Scientist: The target is an HPt (histidine-containing phosphotransfer) domain-containing protein from Rhodobacterales.

Target sequence: MENADIDLAALKRLLEVVGGDVEELEDLRNDYFEDAPELVRRILDAAGRADLTALKIAAHTLKSNARDFGAARLAELCAVLERTCLEGGPEDPVGLARRIRDEEDLARRALAGLNLGDLEGPRSER

Starting minibinder sequence: GVEEALAIIKASGSKVAARMFRVLVKRIRAGSEEAKEHLREFLGSYFPNKYPELMELAREVLNS

Co-folded model of the target and the binder:
């Protein structure tokens, strides 16, 4: 159990969007692996300077990517950060940014452990 | 679908967006008029600053 709660329905939706092409979805996942740590770095940097506009923008982008790839817990944390930036800022922006960093690492490891061919493969032990 | 791909392009980090855009281009090159029309609307209503390197490709496939 990878602990990040990857929503396989979200990944099946992405597979449909790329035309059922598992190799294309694998490439898209690799692109996410490059994008997500960069977005986390932007979140950490903006939190450190209390830049609510930059925080909101980076959190929104990571939330959207996380939802598309089924990283539900990461998306939820990013949604909290985005919402609180609209409401005057989080009580502890650096603390929340660090939670997002840690959850992004867990989600990335969980996504990397999935065999994407299994999204359309034969039925097997669950 | 095409609308879902465009939503992902619009909301994603730069690597994911660029990959998804190339998926859309493949559909246009394969003859999808739906994909072509949606790209036209996207560029006419949105001009994503984060894709300047892809704009020449977009214009090429829309004019082909």

The structures and the effects of each change are inferred from computer predictions, not measured.

Consider Asn63Glu in the binder. Does it raise, lower, or preserve predicted binding?

Colleague: It preserves it. Position 63, in the binder's fourth helix, makes no lasting contact with the target as either residue. The starting design remains the parent, the best design so far, on which the next round builds.

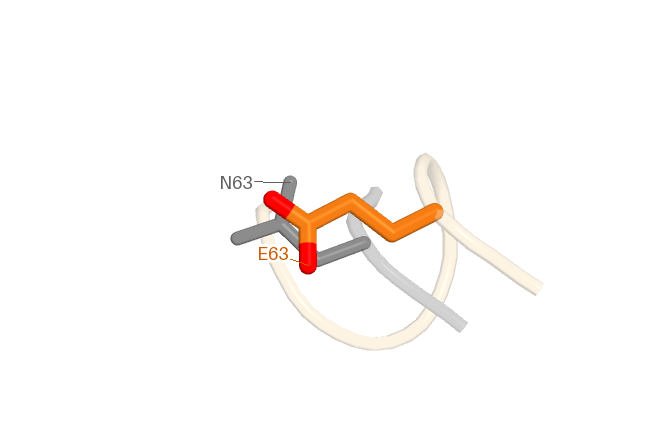
Binder change Asn63Glu, with the old side chain gray and the new one orange; target residues, blue in close-ups, are too distant to appear here. The close-ups each come from a single predicted structure, whose polar contacts are dashed; the description keeps to bonds found in a majority of the models.

Scientist: Is Ala7Glu predicted to strengthen or weaken binding?

Colleague: Neither; predicted binding stays about the same. At this spot in the first helix, glutamate finds no steady partner on the target, just as alanine has none. The parent stays.

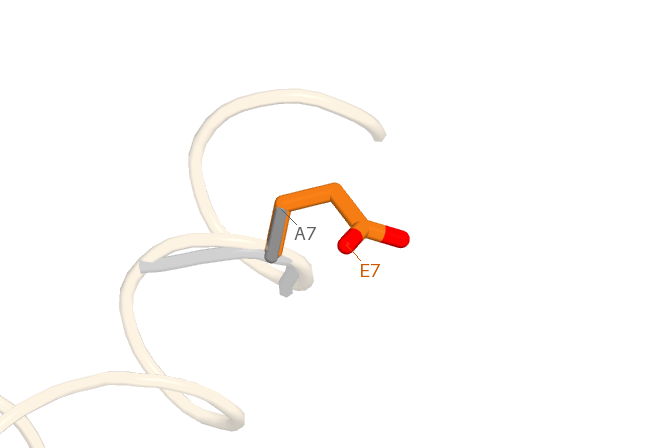
Binder change Ala7Glu, with no target residue near enough to draw.

Scientist: With Glu4Trp, Ala11Ser and Met20Thr, is the binder predicted to hold more tightly than the parent?

Colleague: No, modelled binding is essentially unchanged. In the first helix, Trp4 keeps the contact with target Val17 and adds target Arg13, while Ser11, like alanine, only grazes the surface. Binder Ile8 also reaches target Val17. In the second helix, however, the shorter Thr20 only brushes target Val17 and Leu28, where methionine rests against both. Gains and losses may cancel, and none of the changes is kept.

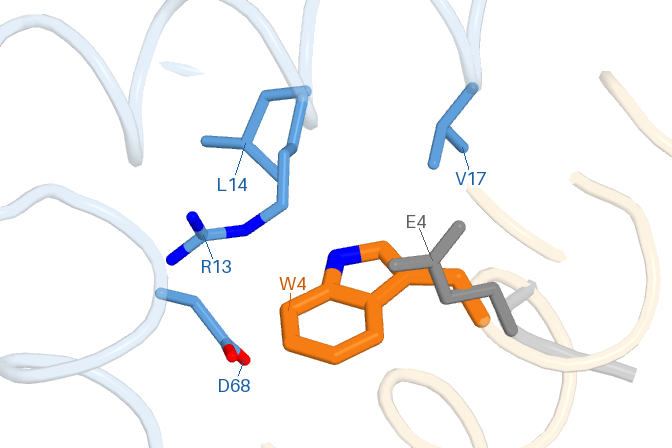
Binder change Glu4Trp beside target Arg13, Leu14, Val17 and Asp68.

Scientist: Does Ala11Gln with Val16Met weaken or strengthen the modelled association?

Colleague: It weakens it, so the parent stays. Gln11 still only skims the target. In the second helix, Met16 retains valine's contacts with target Leu28, Asp31, Tyr32 and Asp35 and extends to Asn65 and Phe69, while binder Met20 trades target Val17 for Val18. Touching more residues need not mean fitting better, but the contacts don't show which change is responsible.

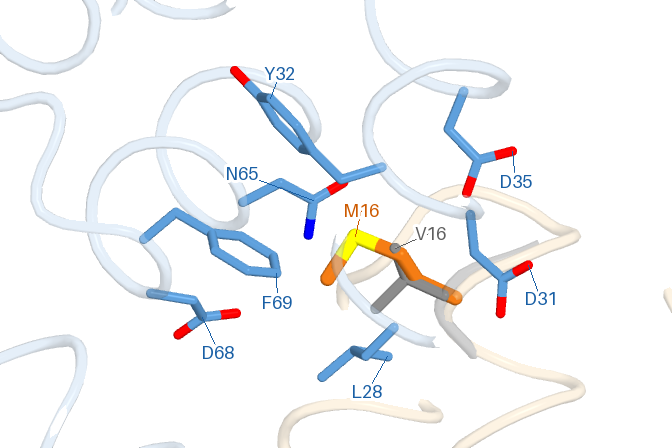
Binder change Val16Met among target Leu28, Tyr32, Asn65 and Phe69.

Scientist: Might the Ala5Met variant be expected to bind more poorly?

Colleague: No; it should bind better, and it becomes the parent. Alanine in the first helix hardly reaches target Val17, whereas methionine lies against it. Binder Met20 also picks up target Val18. Covering more of this hydrophobic patch is a plausible reason for the gain.

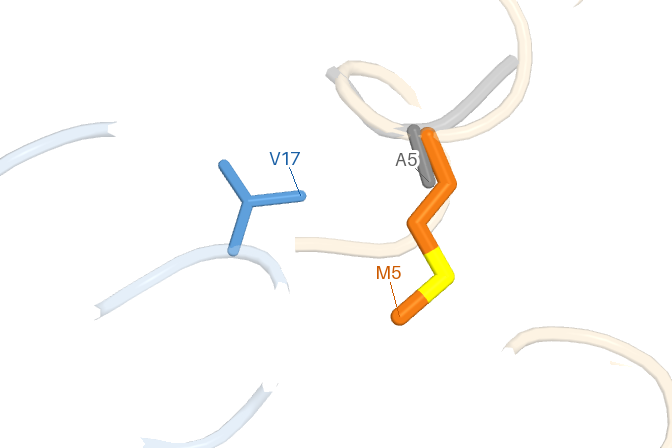
Binder change Ala5Met beside target Val17.

Scientist: Consider Arg19Tyr, Val23Ala and Arg27Tyr together. Do they raise, lower, or preserve predicted binding?

Colleague: They lower it greatly, and the binder can no longer be placed reliably. In the parent's second helix, Arg19 forms salt bridges with target Asp27 and Asp31, Val23 meets target Glu24, and Arg27 hydrogen-bonds to the backbone of target Val17. Removing positive charges facing an acidic surface probably hurts, though no change is tested alone. All are discarded.

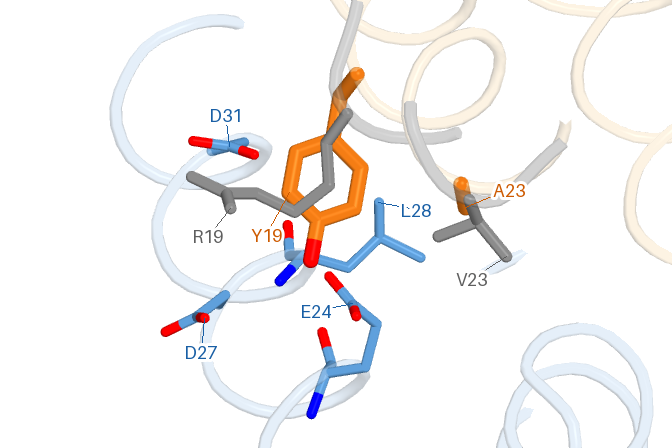
Binder changes Arg19Tyr and Val23Ala, laid onto the parent's pose, with target Glu24, Asp27, Leu28 and Asp31.

Scientist: Are Gly13Ser, Lys15Asn and Val16Lys predicted to strengthen or weaken binding?

Colleague: They are predicted to weaken it sharply, again leaving the binder's placement uncertain. In the parent, the backbone of loop residue Gly13 bonds to target Asn65. In its second helix, Lys15 pairs with target Glu34, and Val16 nestles against target Leu28 and Tyr32. Losing a flexible glycine, removing a salt bridge or burying a charge could each contribute. The parent stays.

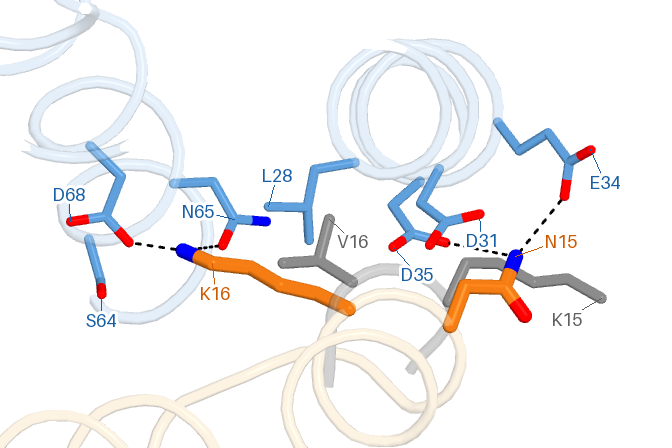
Binder changes Val16Lys and Lys15Asn with target Leu28, Asp31, Glu34 and Asp35.

Scientist: Is the variant with Ser32Asp and Glu34Lys computed to bind more tightly than the parent?

Colleague: No, predicted binding is essentially unchanged. Binder position 32 lies in a loop and 34 in the third helix, and neither engages the target steadily before or after. Neither change is kept.

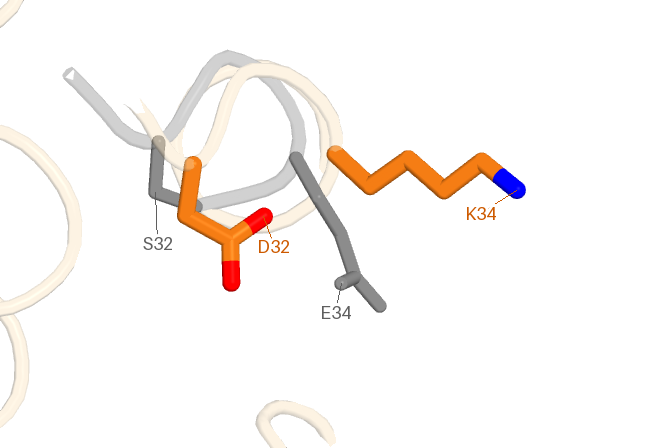
Binder changes Ser32Asp and Glu34Lys, with no target residue in drawing range.

Scientist: Does Met20Gln with His38Gln weaken or strengthen the predicted association?

Colleague: It strengthens it greatly, giving a new parent. Gln20 keeps methionine's contact with target Leu28, gives up Val17 and Val18, and hydrogen-bonds to target Asp68. In the third helix, Gln38 settles against target Val17, where histidine has no steady contact.

The binder also shifts. Its Glu4 and Met5 leave target Val17 as its Leu24 arrives there. Its Ser12 loses a hydrogen bond to target Asn65, which its Val16 now touches, and its Ser14 bonds to target Asp35. The gain may come from this whole rearrangement, so neither change gets sole credit.

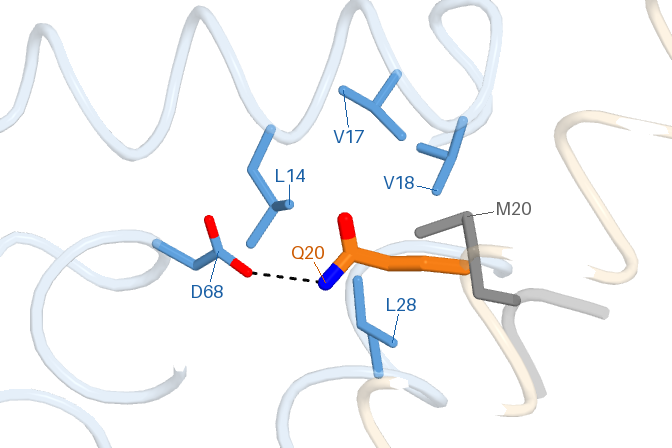
Binder change Met20Gln among target Leu14, Val17, Val18, Leu28 and Asp68.

Scientist: Might Val23Ile with Tyr46Phe be expected to bind more poorly?

Colleague: Yes, poorer binding is expected, and the parent stays. Ile23 touches target Val18 and Glu24 just as valine does. In the third helix, Phe46 still lies against target Ser64 and Asp68, but lacks tyrosine's hydroxyl and its hydrogen bonds to target Asn65 and Asp68. Binder Arg19 also loses a salt bridge to target Glu24. These polar losses are a likely cause, though the two changes aren't separated.

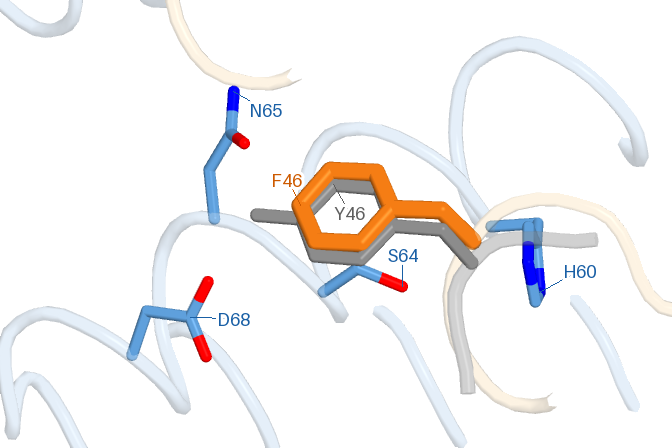
Binder change Tyr46Phe with target His60, Ser64, Asn65 and Asp68.

Scientist: Consider Val23Thr, Lys50Gln and Glu60Asp. Do they raise, lower, or preserve modelled binding?

Colleague: They preserve it. Threonine, similar to valine in shape, stays against target Val18 and hydrogen-bonds to target Glu24. Binder positions 50, in a loop, and 60, in the fourth helix, remain out of steady contact. The parent is unchanged.

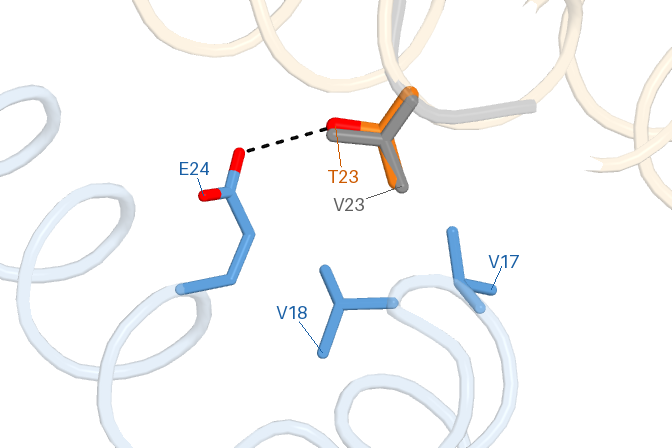
Binder change Val23Thr beside target Val17, Val18 and Glu24.

Scientist: Are Met5Ala, Phe42Leu and Ala58Met predicted to strengthen or weaken binding?

Colleague: They are predicted to strengthen it, and all pass into the new parent. These positions, in the first, third and fourth helices, have no lasting target contact before or after; Met5 has had none since the binder shifted. Elsewhere, binder Gln20 gains target Val17 and binder Ser45 gains hydrogen bonds to target Ser64, while binder Ser14 loses its bond to target Asp35. Repacking within the binder might adjust its binding face, but the contacts don't establish that.

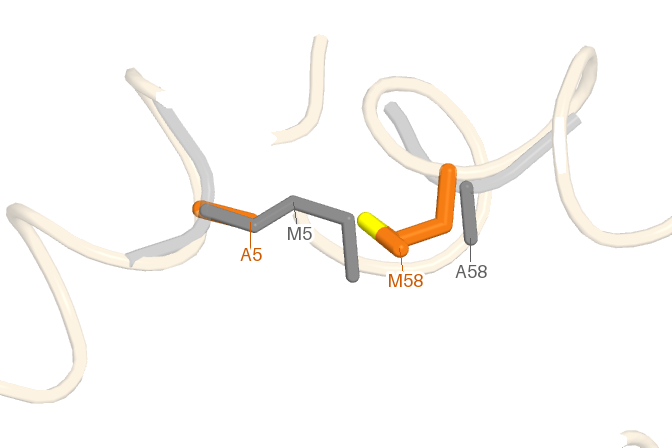
Binder changes Met5Ala and Ala58Met, with no target residue close enough to show.

Scientist: Is the Gln20Met variant predicted to bind more tightly than the parent?

Colleague: No, computed binding is essentially unchanged, so Gln20 stays. Methionine gives up the hydrogen bond to target Asp68 but adds target Leu14 to Val17 and Leu28. Binder Tyr46 leans against target Asn65 and loses its backbone bond to target His60. Hydrophobic contact seems to compensate for polar contact, so glutamine is not essential in this parent.

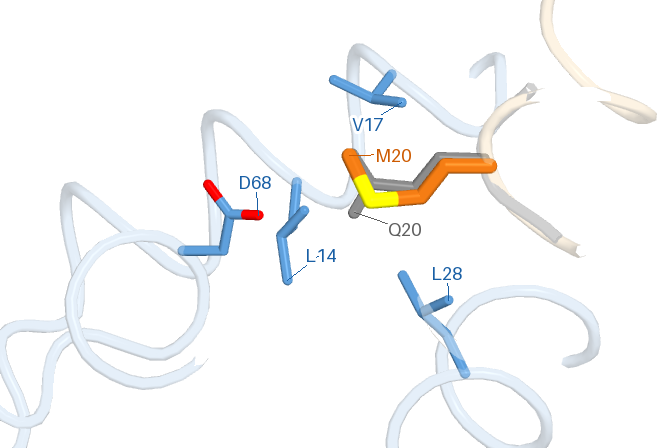
Binder change Gln20Met among target Leu14, Val17, Leu28 and Asp68.

Scientist: Does Gln20Glu weaken or strengthen the modelled association?

Colleague: It weakens it severely and is dropped. Glutamate is nearly glutamine's size and still meets target Leu28, but it replaces a hydrogen-bond donor with a negative charge beside target Asp68. Repulsion is the likely explanation. The contact with target Val17 goes too, and binder Ser45 loses hydrogen bonds to target His60 and Ser64.

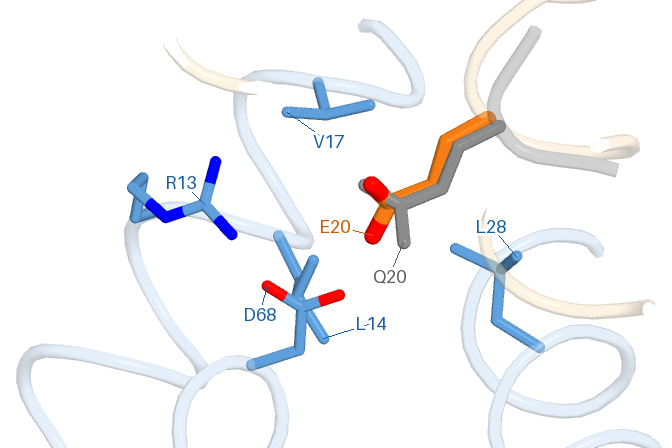
Binder change Gln20Glu with target Arg13, Leu14, Val17, Leu28 and Asp68.

Scientist: Might a variant with Lys15Arg, Val23Arg and Leu24Lys be expected to bind more poorly?

Colleague: Yes, far poorer binding is expected. Arg15 pairs with target Asp35 instead of Glu34, and Arg23 forms a salt bridge with target Glu24, but Lys24, also in the second helix, scarcely reaches target Val17, which leucine covers. The binder shifts, gaining backbone bonds at its Ser12 and Gly13, while its Val16 loses target Asp31, Tyr32 and Asp35. The new polar contacts apparently cannot offset that disruption. The parent stays.

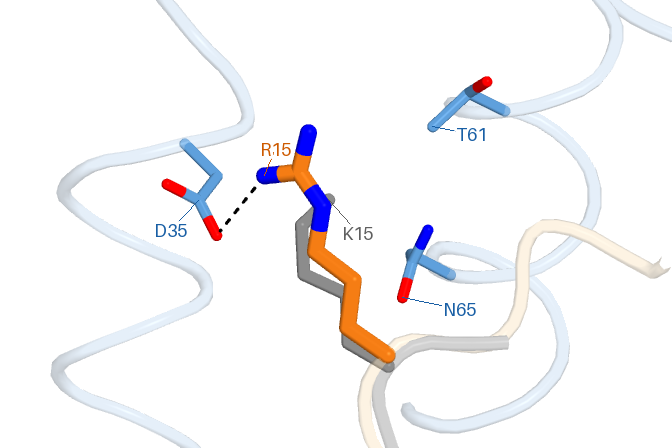
Binder change Lys15Arg, with the old binder laid onto the new pose, near target Asp35, Thr61 and Asn65.

Scientist: Consider Val16Leu. Does it raise, lower, or preserve predicted binding?

Colleague: It preserves it. Leucine exchanges target Tyr32 for Leu28, keeping target Asp31, Asn65 and Phe69 and the backbone bond to Asp35. The site appears to accept either branched hydrophobic residue, and valine is retained.

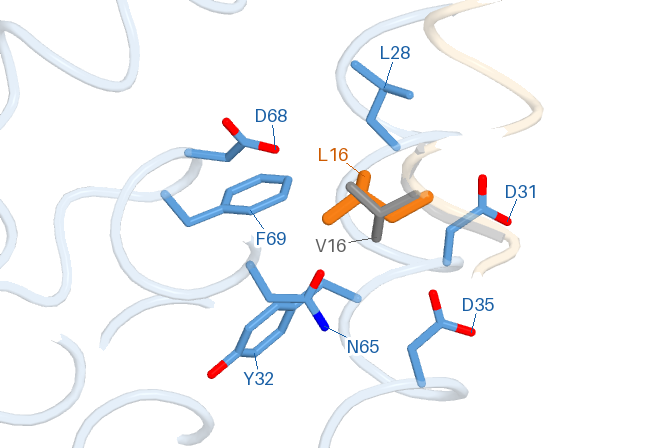
Binder change Val16Leu among target Leu28, Asp31, Tyr32, Asn65 and Phe69.

Scientist: Is Gln20Phe predicted to strengthen or weaken binding?

Colleague: It is predicted to weaken it, so Gln20 stays. The ring contacts target Leu14, Val17, Leu28 and Asp68, but the hydrogen bond to Asp68 disappears, as does binder Tyr46's backbone bond to target His60. Methionine loses both without penalty, so the trouble is more probably a bulky, rigid ring pressed against a carboxylate.

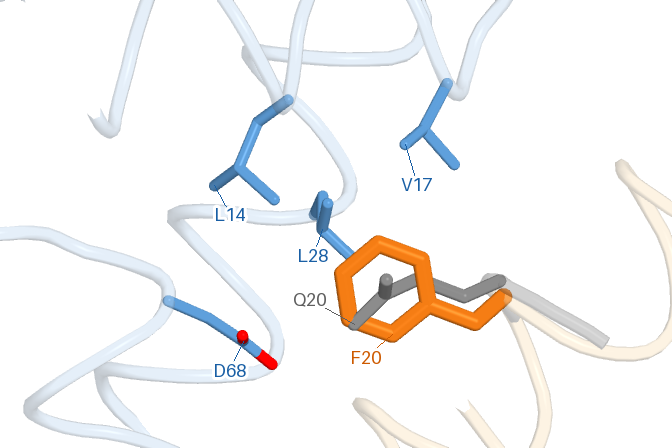
Binder change Gln20Phe among target Leu14, Val17, Leu28 and Asp68.

Scientist: With Leu24Arg and Ser45Asn, is the binder expected to hold more tightly than the parent?

Colleague: No; predicted binding is weaker. Arg24 still touches target Val17. In the third helix, Asn45 keeps the backbone bond to target His60 but loses serine's bonds to target Ser64. Binder Gln20 also leaves target Val17, and binder Arg27 loses its bond to the backbone of target Glu16. Either change could be responsible, and neither is kept.

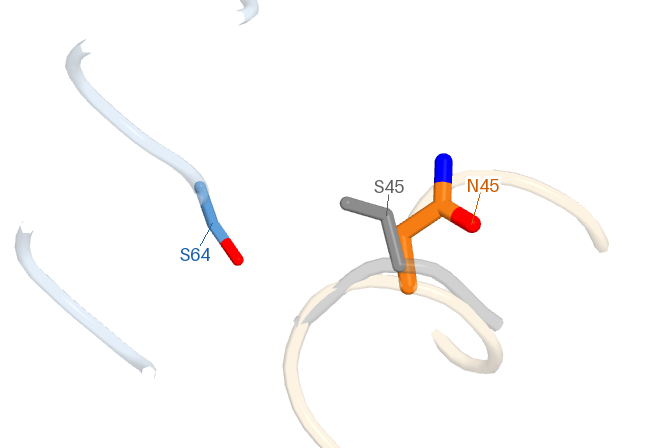
Binder change Ser45Asn beside target Ser64.

Scientist: Which design comes out best overall?

Colleague: The parent carrying Met20Gln, His38Gln, Phe42Leu and Ala58Met, with position 5 back to alanine. It is predicted to bind far better than the start, through a confidently modelled interface.

Final sequence: GVEEALAIIKASGSKVAARQFRVLVKRIRAGSEEAKEQLRELLGSYFPNKYPELMELMREVLNS

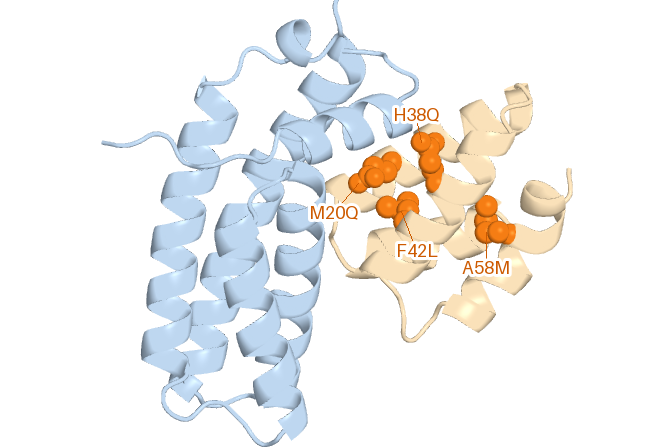
The final complex, with the target pale blue, the binder pale orange and side chains that differ from the start as orange spheres.

Scientist: What does this target want from a binder?

Colleague: The predictions favor an interface carried by the binder's second and third helices. Positive side chains at binder positions 15 and 19 meet the target's acidic Glu24, Asp27, Asp31 and Glu34. Valine or leucine suits position 16, beside target Phe69, and valine or threonine suits 23. Binder Leu24 and Gln38 cover target Val17, while binder Arg27 bonds to the target backbone there. Position 20 favors a neutral, flexible side chain, glutamine or methionine. Binder Ser45 and Tyr46 offer hydroxyls to target Ser64, Asn65 and Asp68, and residues outside the interface may help position them.

The predictions argue most directly against a negative charge at position 20, and less strongly against phenylalanine there. With less certainty, because those changes come in groups, they also disfavor removing the binder's arginines at 19 and 27, replacing its Ser45 or Tyr46, and putting long, positively charged side chains at 16, 23 or 24, even against so acidic a target.